Researcher: The target is a sterol-binding protein from Saprospirales: MTFEEFKAGVEKAGAKAPNLGKSLKLNLDEGTIHIDMTGDNGAVVTEEDKEADTVVTTNVDTLDQLRTGQLNPMMAMMGGKVKIKGDMGLAMKLQGLLS

The starting nanobody, numbered sequentially along its chain, is: QVQLVESGGGLVQPGGSLRLSCAASGFEDSGLPIDYMAWFRQAPGQGLEAVAAIDVRSGRTYYADSVKGRFTISRDNSKNTLYLQMNSLRAEDTAVYYCAFYTSSYDYGPIFELYWGQGTLVTVSS

In silico complex, binder last:
């Protein structure tokens, strides 16, 4: 999957996101996606590299392997292919945004 | 709906032991074949660290180097409960510990689902 396809999926999922009072940043090889869930009218999704409450560091190849079932997410995290820093509760909602 | 609840955290002296439990509920008619169960931890100001995992089908276990020989992951097949026996605890083991279950779903393509508990605090202090 391309960065732009992935971002479009995040935007679609984000339109339904509730106000969580928090922000999430995805640091990907292809670029940055910042997801601001502090508003009442869905998430604001940008490519700005700014601070967030939770930062997930990975790349599009890893996300594609996770999406296709070629990589187990437990093994991805144990192997360092996905790194998560900050608010863990917010990171757990990333799955809903990617579906 | 699958829910994961951790328990067993607390304050313990260096060299001590704790046993964490993770109770899973909501599996009836959910169609969730659990593939992996794992423990992660997050110390204050640090990123999330994988601690241990178990492959449900094979029973194969995986451990971070920092915990090998001290921690044992196990599960109770009859109760859908995941355990982490932590022995010879050290100050650097202080963290919030999370359990996680990985499942897969094929309803509209290959989709994975990752479930997390709320966390249980372990403090190792003299």
């Amino acid at each position: 999957m391309t960065f732009e396809e992935f971002k479009a999926g995040v935007e679609k999922a984000g339109a339904k996101a509730p106000n969580l009072g928090k922000s999430l940043k995805l640091n990907l090889d292809e670029g940055t996606i910042h997801i601001d869930m502090t508003g009442d009218n869905g998430a604001v999704v940008t490519e700005e590299d700014k601070e967030a409450d939770t930062v997930v560091t990975t790349n599009v190849d890893t996300l594609d392997q996770l999406r296709t079932g070629q990589l187990n997410p437990m093994m991805a995290m144990m192997g360092g292919k996905v790194k998560i820093k900050g608010d863990m509760g917010l990171a757990m909602k990333l799955q809903g945004l990617l579906s | 709906q699958v829910q994961l609840v951790e328990s067993g955290g607390g304050l313990v002296q260096p060299g001590g032991s704790l046993r964490l439990s993770c109770a899973a509920s909501g599996f009836e008619d959910s169609g969730l074949p659990i593939d992996y169960m794992a423990w992660f931890r997050q110390a204050p100001g640090q990123g999330l660290e994988a601690v241990a995992a178990i492959d449900v089908r094979s029973g194969r276990t995986y451990y971070a180097d920092s915990v090998k020989g001290r921690f044992t992951i196990s599960r109770d097949n009859s109760k859908n409960t995941l355990y982490l026996q932590m022995n010879s605890l050290r100050a650097e083991d202080t963290a919030v510990y999370y359990c996680a279950f990985y499942t897969s779903s094929y309803d509209y393509g290959p989709i994975f689902e990752l479930y997390w508990g709320q966390g249980t605090l372990v403090t190792v202090s003299s």

Modeller: Every structure and binding outcome here is a prediction, with no measurement behind it.

Researcher: Does the Y36I variant, in the binder's CDR1, lose affinity for the target?

Modeller: No, predicted affinity is preserved. Tyrosine lies against the target's N72 and M74, while isoleucine meets M74 and M75. The trade appears even, so the starting design stays.

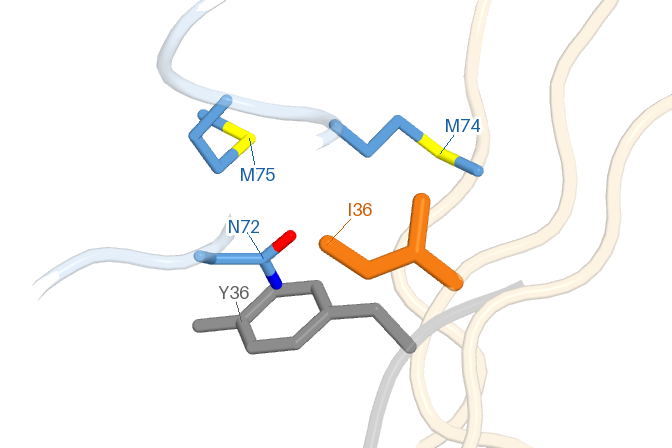
Y36I beside target N72, M74 and M75, with the old side chain gray, the new one orange and target residues blue. The close-ups each come from a single predicted structure, whose polar contacts are dashed; some don't hold up in repeat predictions, and the text doesn't count them.

Researcher: In which direction does D35H, next door, shift affinity?

Modeller: Neither; affinity is predicted to be about unchanged. Neither aspartate nor histidine keeps a steady hold on the target. Some framework packing against target I84 and M88 drops away without evident cost, and the edit is left behind.

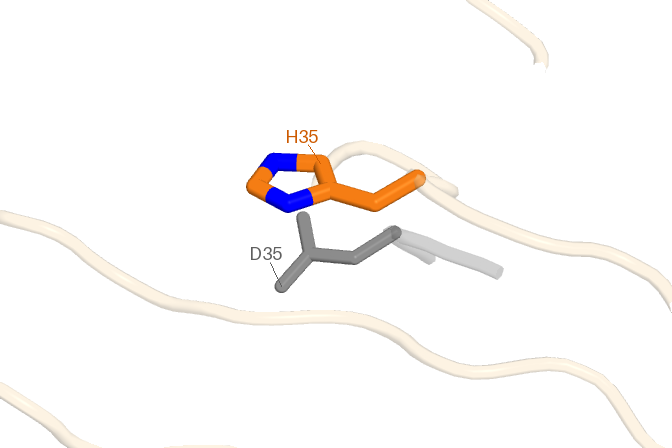
D35H, with no target residue near enough to be drawn.

Researcher: Evaluate Y36F: better binder, worse binder, or equivalent?

Modeller: Equivalent, as modelled. Phenylalanine keeps the contacts with target N72 and M74 and adds M75, which suggests that tyrosine's hydroxyl is dispensable. The start remains the best design so far.

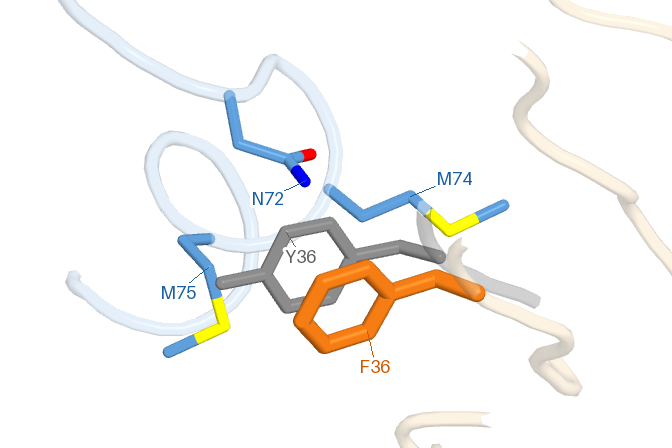
Y36F with target N72, M74 and M75.

Researcher: How should F112L, in CDR3, rank against that design?

Modeller: Below it in predicted binding, so F112 stays. Its ring rests on target L66 and P73, and the smaller leucine may cover that nonpolar patch less well. The variant cannot be placed reliably on the target, so this explanation is tentative.

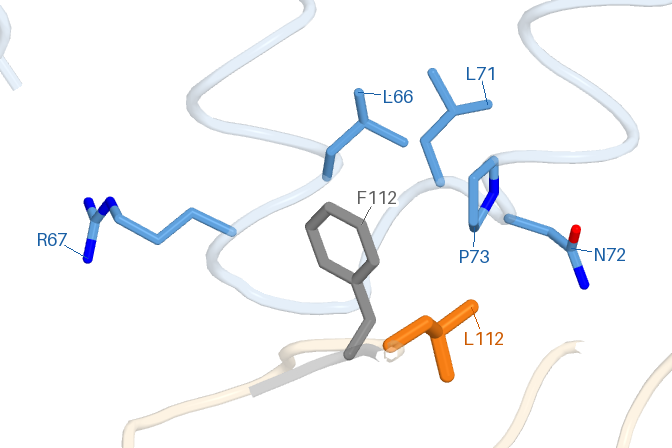
F112L laid onto the earlier design's pose, with target L66, R67, L71, N72 and P73.

Researcher: Would Y62F, in CDR2, hurt how this binder sticks?

Modeller: No, no real effect is expected. Either ring sits against target M78, so the aromatic surface probably matters more than the hydroxyl. Binder L48 loses its packing with target I84, and the edit is not kept.

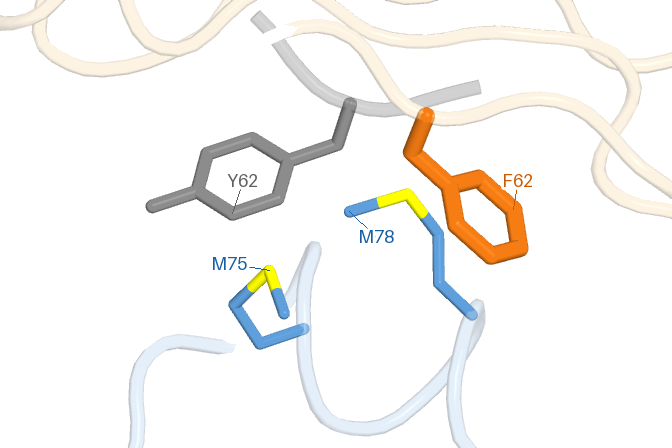
Y62F with target M75 and M78.

Researcher: Does a variant combining Y36L with the CDR3 edit E113H lose affinity?

Modeller: No, it gains a great deal of predicted affinity, and both edits carry forward. Leucine trades tyrosine's contact with target N72 for M75 and keeps M74, setting an aliphatic side chain against two methionines. Glutamate 113 only grazes target Q95, and histidine has no steady partner. Either the new packing or the removal of a negative charge could help, but neither edit is tested alone.

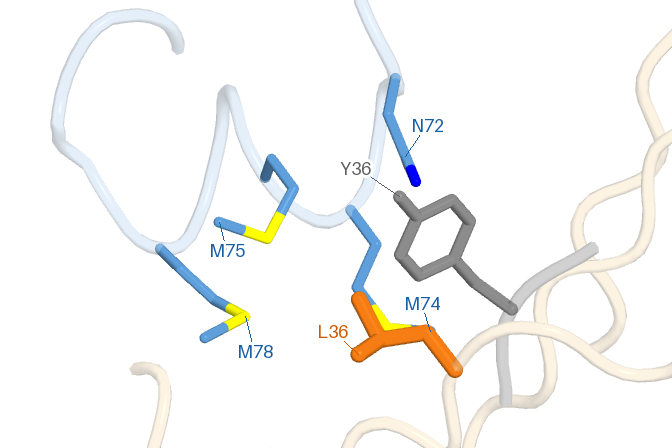
Y36L with target N72, M74, M75 and M78.

Researcher: Predict which way Y102E, in CDR3, moves affinity.

Modeller: Upward; computed affinity rises, and this becomes the best design so far. Tyrosine leans on target N72, P73 and M74. Glutamate still touches P73 and M74, but also forms hydrogen bonds to N72 and the backbone of M74. Its carboxylate seems to suit the hydrogen-bond donors at the start of this target helix, where backbone NH groups often lack partners.

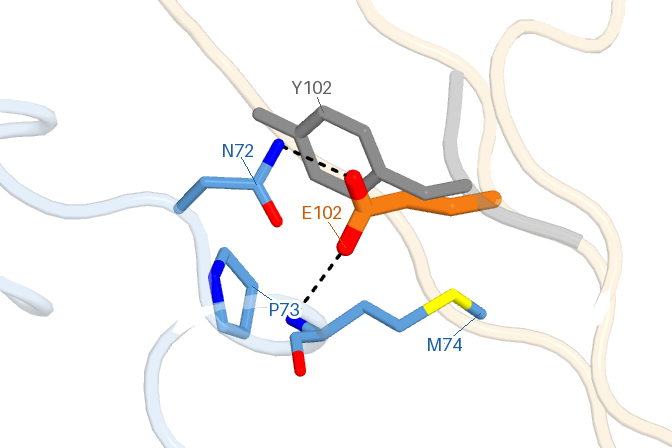
Y102E with target N72, P73 and M74.

Researcher: Is L114Q with Y115W, at the end of CDR3, better, worse or equivalent?

Modeller: A worse binder by prediction, so neither edit stays. Leucine contacts target M74 and Q95, with a backbone hydrogen bond to Q95. Glutamine also bonds to Q95 but leaves M74 for P73, while tryptophan loses tyrosine's faint touch on Q95. Binder A38, E102 and F112 also lose some packing. A polar residue may fit poorly beside the methionine, though the two edits cannot be separated.

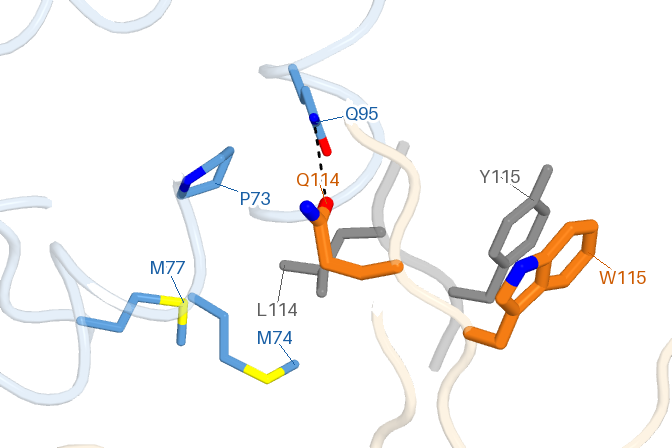
L114Q and Y115W with target P73, M74, M77 and Q95.

Researcher: Where does L36I rank against the best design so far?

Modeller: Level with it in modelled binding, so leucine stays. Both isomers contact target M74 and M75, which seem indifferent to the branching. Elsewhere, binder G45 gains a backbone hydrogen bond to target K85, and binder L114 moves from target M74 to P73. Since isoleucine also matches tyrosine in the starting design, the earlier paired gain may owe much to E113H, though that is indirect evidence.

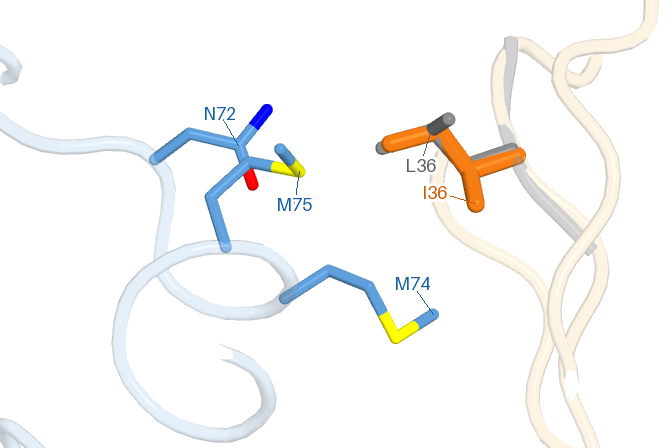
L36I with target N72, M74 and M75.

Researcher: Would P110N, in CDR3, hurt binding?

Modeller: Yes, it is predicted to hurt badly, and proline stays. Proline rests against G69 in a target loop, whereas asparagine finds no steady contact. The binder shifts its pose: F112 loses target G69 and N72, and Y98 loses target M92, although G45 gains a backbone bond to target K85. The edit may disturb how CDR3 seats itself.

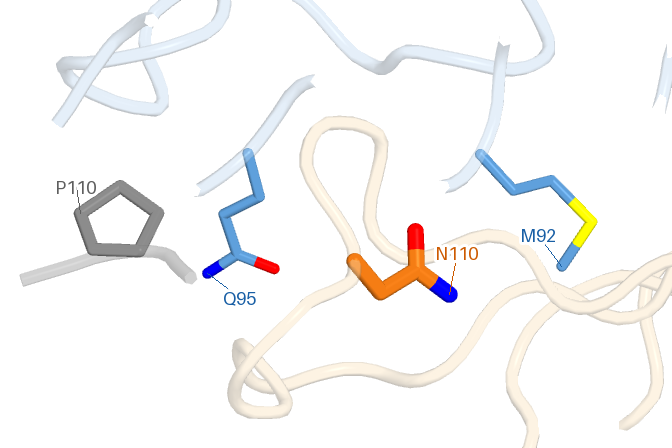
P110N, with the old binder laid onto the new pose, beside target M92 and Q95.

Researcher: Does H113F cost any affinity?

Modeller: No, affinity is expected to hold. Neither ring engages the target steadily, which may be why the swap makes little difference. Histidine remains.

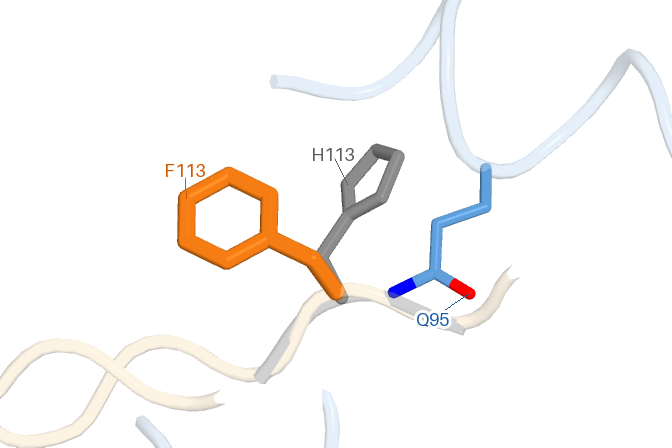
H113F with target Q95.

Researcher: Which way does affinity go with E102Y and P110Q together?

Modeller: Downward, in the prediction, and both edits are dropped. Tyrosine touches target N72, P73 and M74 but gives up glutamate's hydrogen bonds, and glutamine loses proline's contact with target G69. The decline fits the earlier preference for E102, but glutamine's share is unknown.

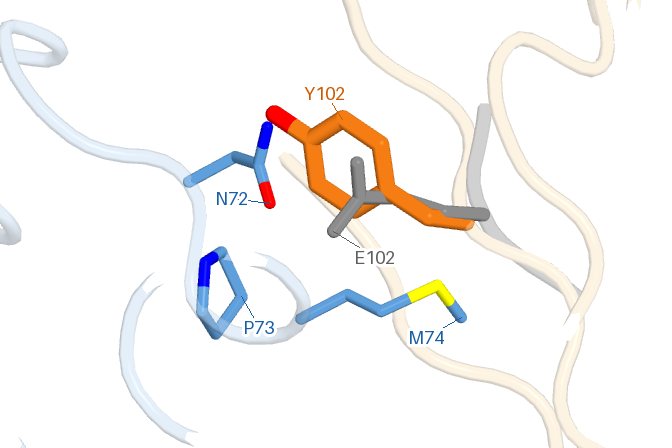
E102Y with target N72, P73 and M74.

Researcher: Evaluate L114Y: better, worse or equivalent?

Modeller: Far worse in predicted binding, so L114 stays. Leucine fits against target M74 and Q95, and its backbone bonds to Q95. The tyrosine variant has no trustworthy pose, so its contacts are unknown. A large, rigid ring may be too much for that space.

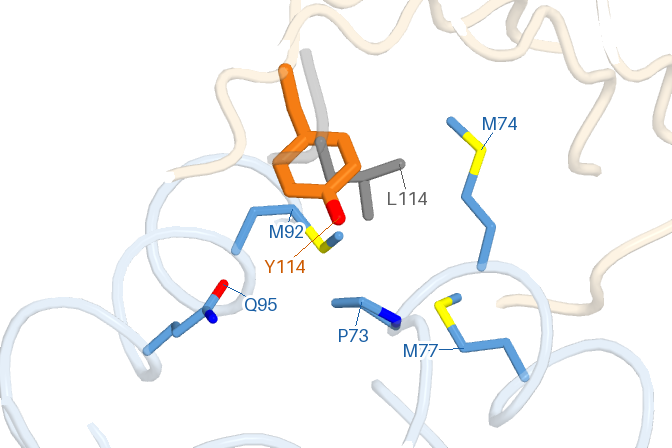
L114Y with target P73, M74, M77, M92 and Q95.

Researcher: How should P110S be ranked?

Modeller: Level with the best design so far in computed binding, and it is not adopted. Serine only brushes target G69, where proline sits more snugly. Neither that packing nor proline's rigidity therefore seems essential, and the contacts do not explain why asparagine fares so much worse.

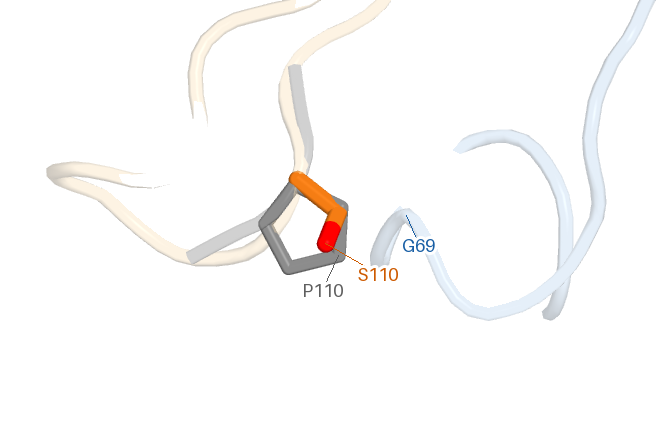
P110S with target G69.

Researcher: Would H113R hurt how the binder sticks?

Modeller: No, it is predicted to help, and it carries forward. Histidine has no steady contact and arginine only skims target Q95, but its neighbours engage more. Binder I111 reaches target G69, while binder F112 gains packing with target L71 and a backbone hydrogen bond to Q95. The benefit may come indirectly, through the way the loop settles.

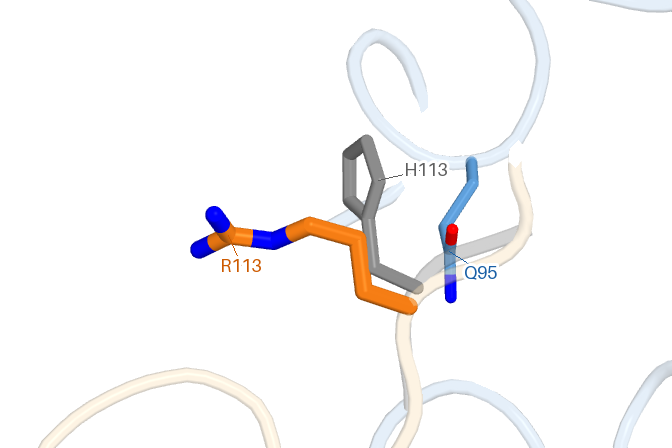
H113R with target Q95.

Researcher: Does the A53I variant, in CDR2, lose affinity?

Modeller: Yes, predicted affinity falls, and alanine stays. Alanine touches target M78, and isoleucine reaches M74 as well. Despite some new contacts elsewhere, binder E102 loses its bond to the target's M74 backbone, and binder L36 and W116 lose target M75 and M77, respectively. The extra bulk may push other residues out of place.

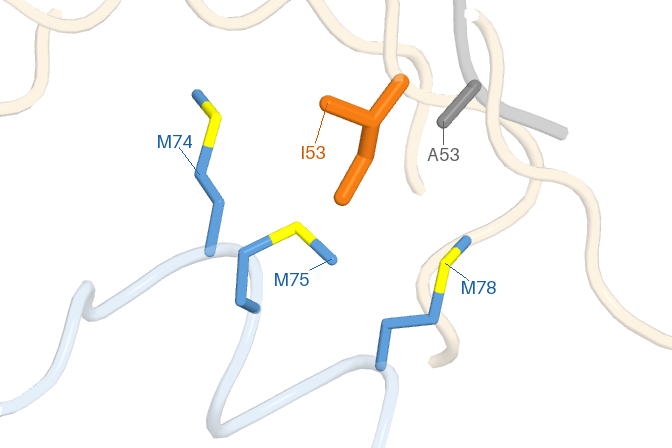
A53I with target M74, M75 and M78.

Researcher: Predict the shift in affinity for A100V with L114M, both in CDR3.

Modeller: Downward; modelled affinity drops, so neither is kept. Valine presses on target M74, which alanine hardly reaches. Methionine spreads over target P73, M74 and M77 but lacks leucine's backbone bond to Q95. Binder F112 also loses its bond to target Q95 and its contact with L71. The added packing apparently fails to repay those losses, though neither edit can be blamed alone.

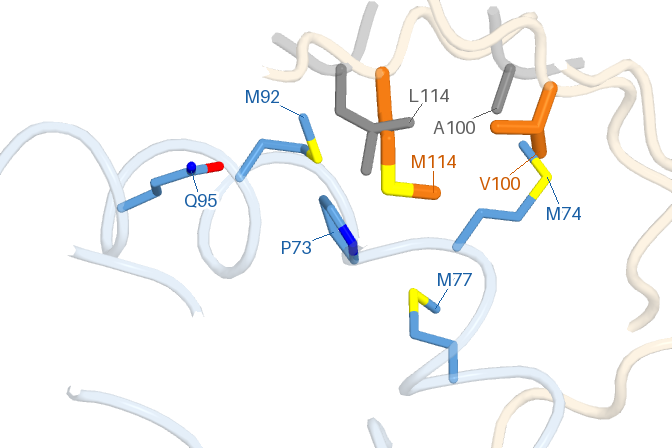
A100V and L114M with target P73, M74, M77, M92 and Q95.

Researcher: Which design ranks highest overall?

Modeller: The one carrying Y36L, Y102E and E113R relative to the start. It is predicted to bind far better than the starting design, with a confidently modelled interface. Its sequence is: QVQLVESGGGLVQPGGSLRLSCAASGFEDSGLPIDLMAWFRQAPGQGLEAVAAIDVRSGRTYYADSVKGRFTISRDNSKNTLYLQMNSLRAEDTAVYYCAFETSSYDYGPIFRLYWGQGTLVTVSS

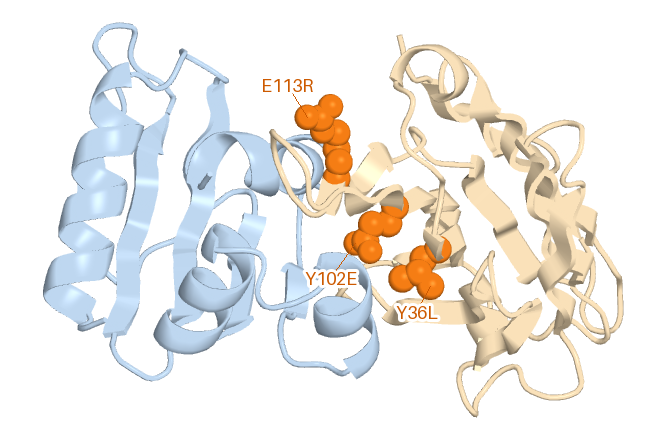
The final complex, with the target pale blue, the binder pale orange and side chains that differ from the start as orange spheres.

Researcher: What does this target want from a binder?

Modeller: The predictions favor a largely nonpolar face over its methionine-rich helices. Binder L36, A38, F40 and L114 surround target M74, while binder A50, A53 and Y62 cover target M78. Framework residues L48, Y98 and W116 meet the target's M77, M88 and M92 between them. Position 36 accepts several hydrophobic side chains, and position 62 takes tyrosine or phenylalanine.

Hydrogen bonds border that face. Glutamate is favored over tyrosine at binder 102, where it reaches target N72 and the M74 backbone, and the backbones of binder F112 and L114 hold target Q95. Binder Q42, G45 and L48 bond to the target's I84 to G86 stretch, though no variant tests them.

The predictions also favor phenylalanine at 112, arginine at 113, leucine at 114, a small alanine at 53, and proline or serine at 110. They argue most strongly against asparagine at 110 and tyrosine at 114, and also against leucine at 112, isoleucine at 53 and both paired edits that replace L114. Extra packing appears to be a poor trade when it costs the hydrogen bonds to target M74 or Q95.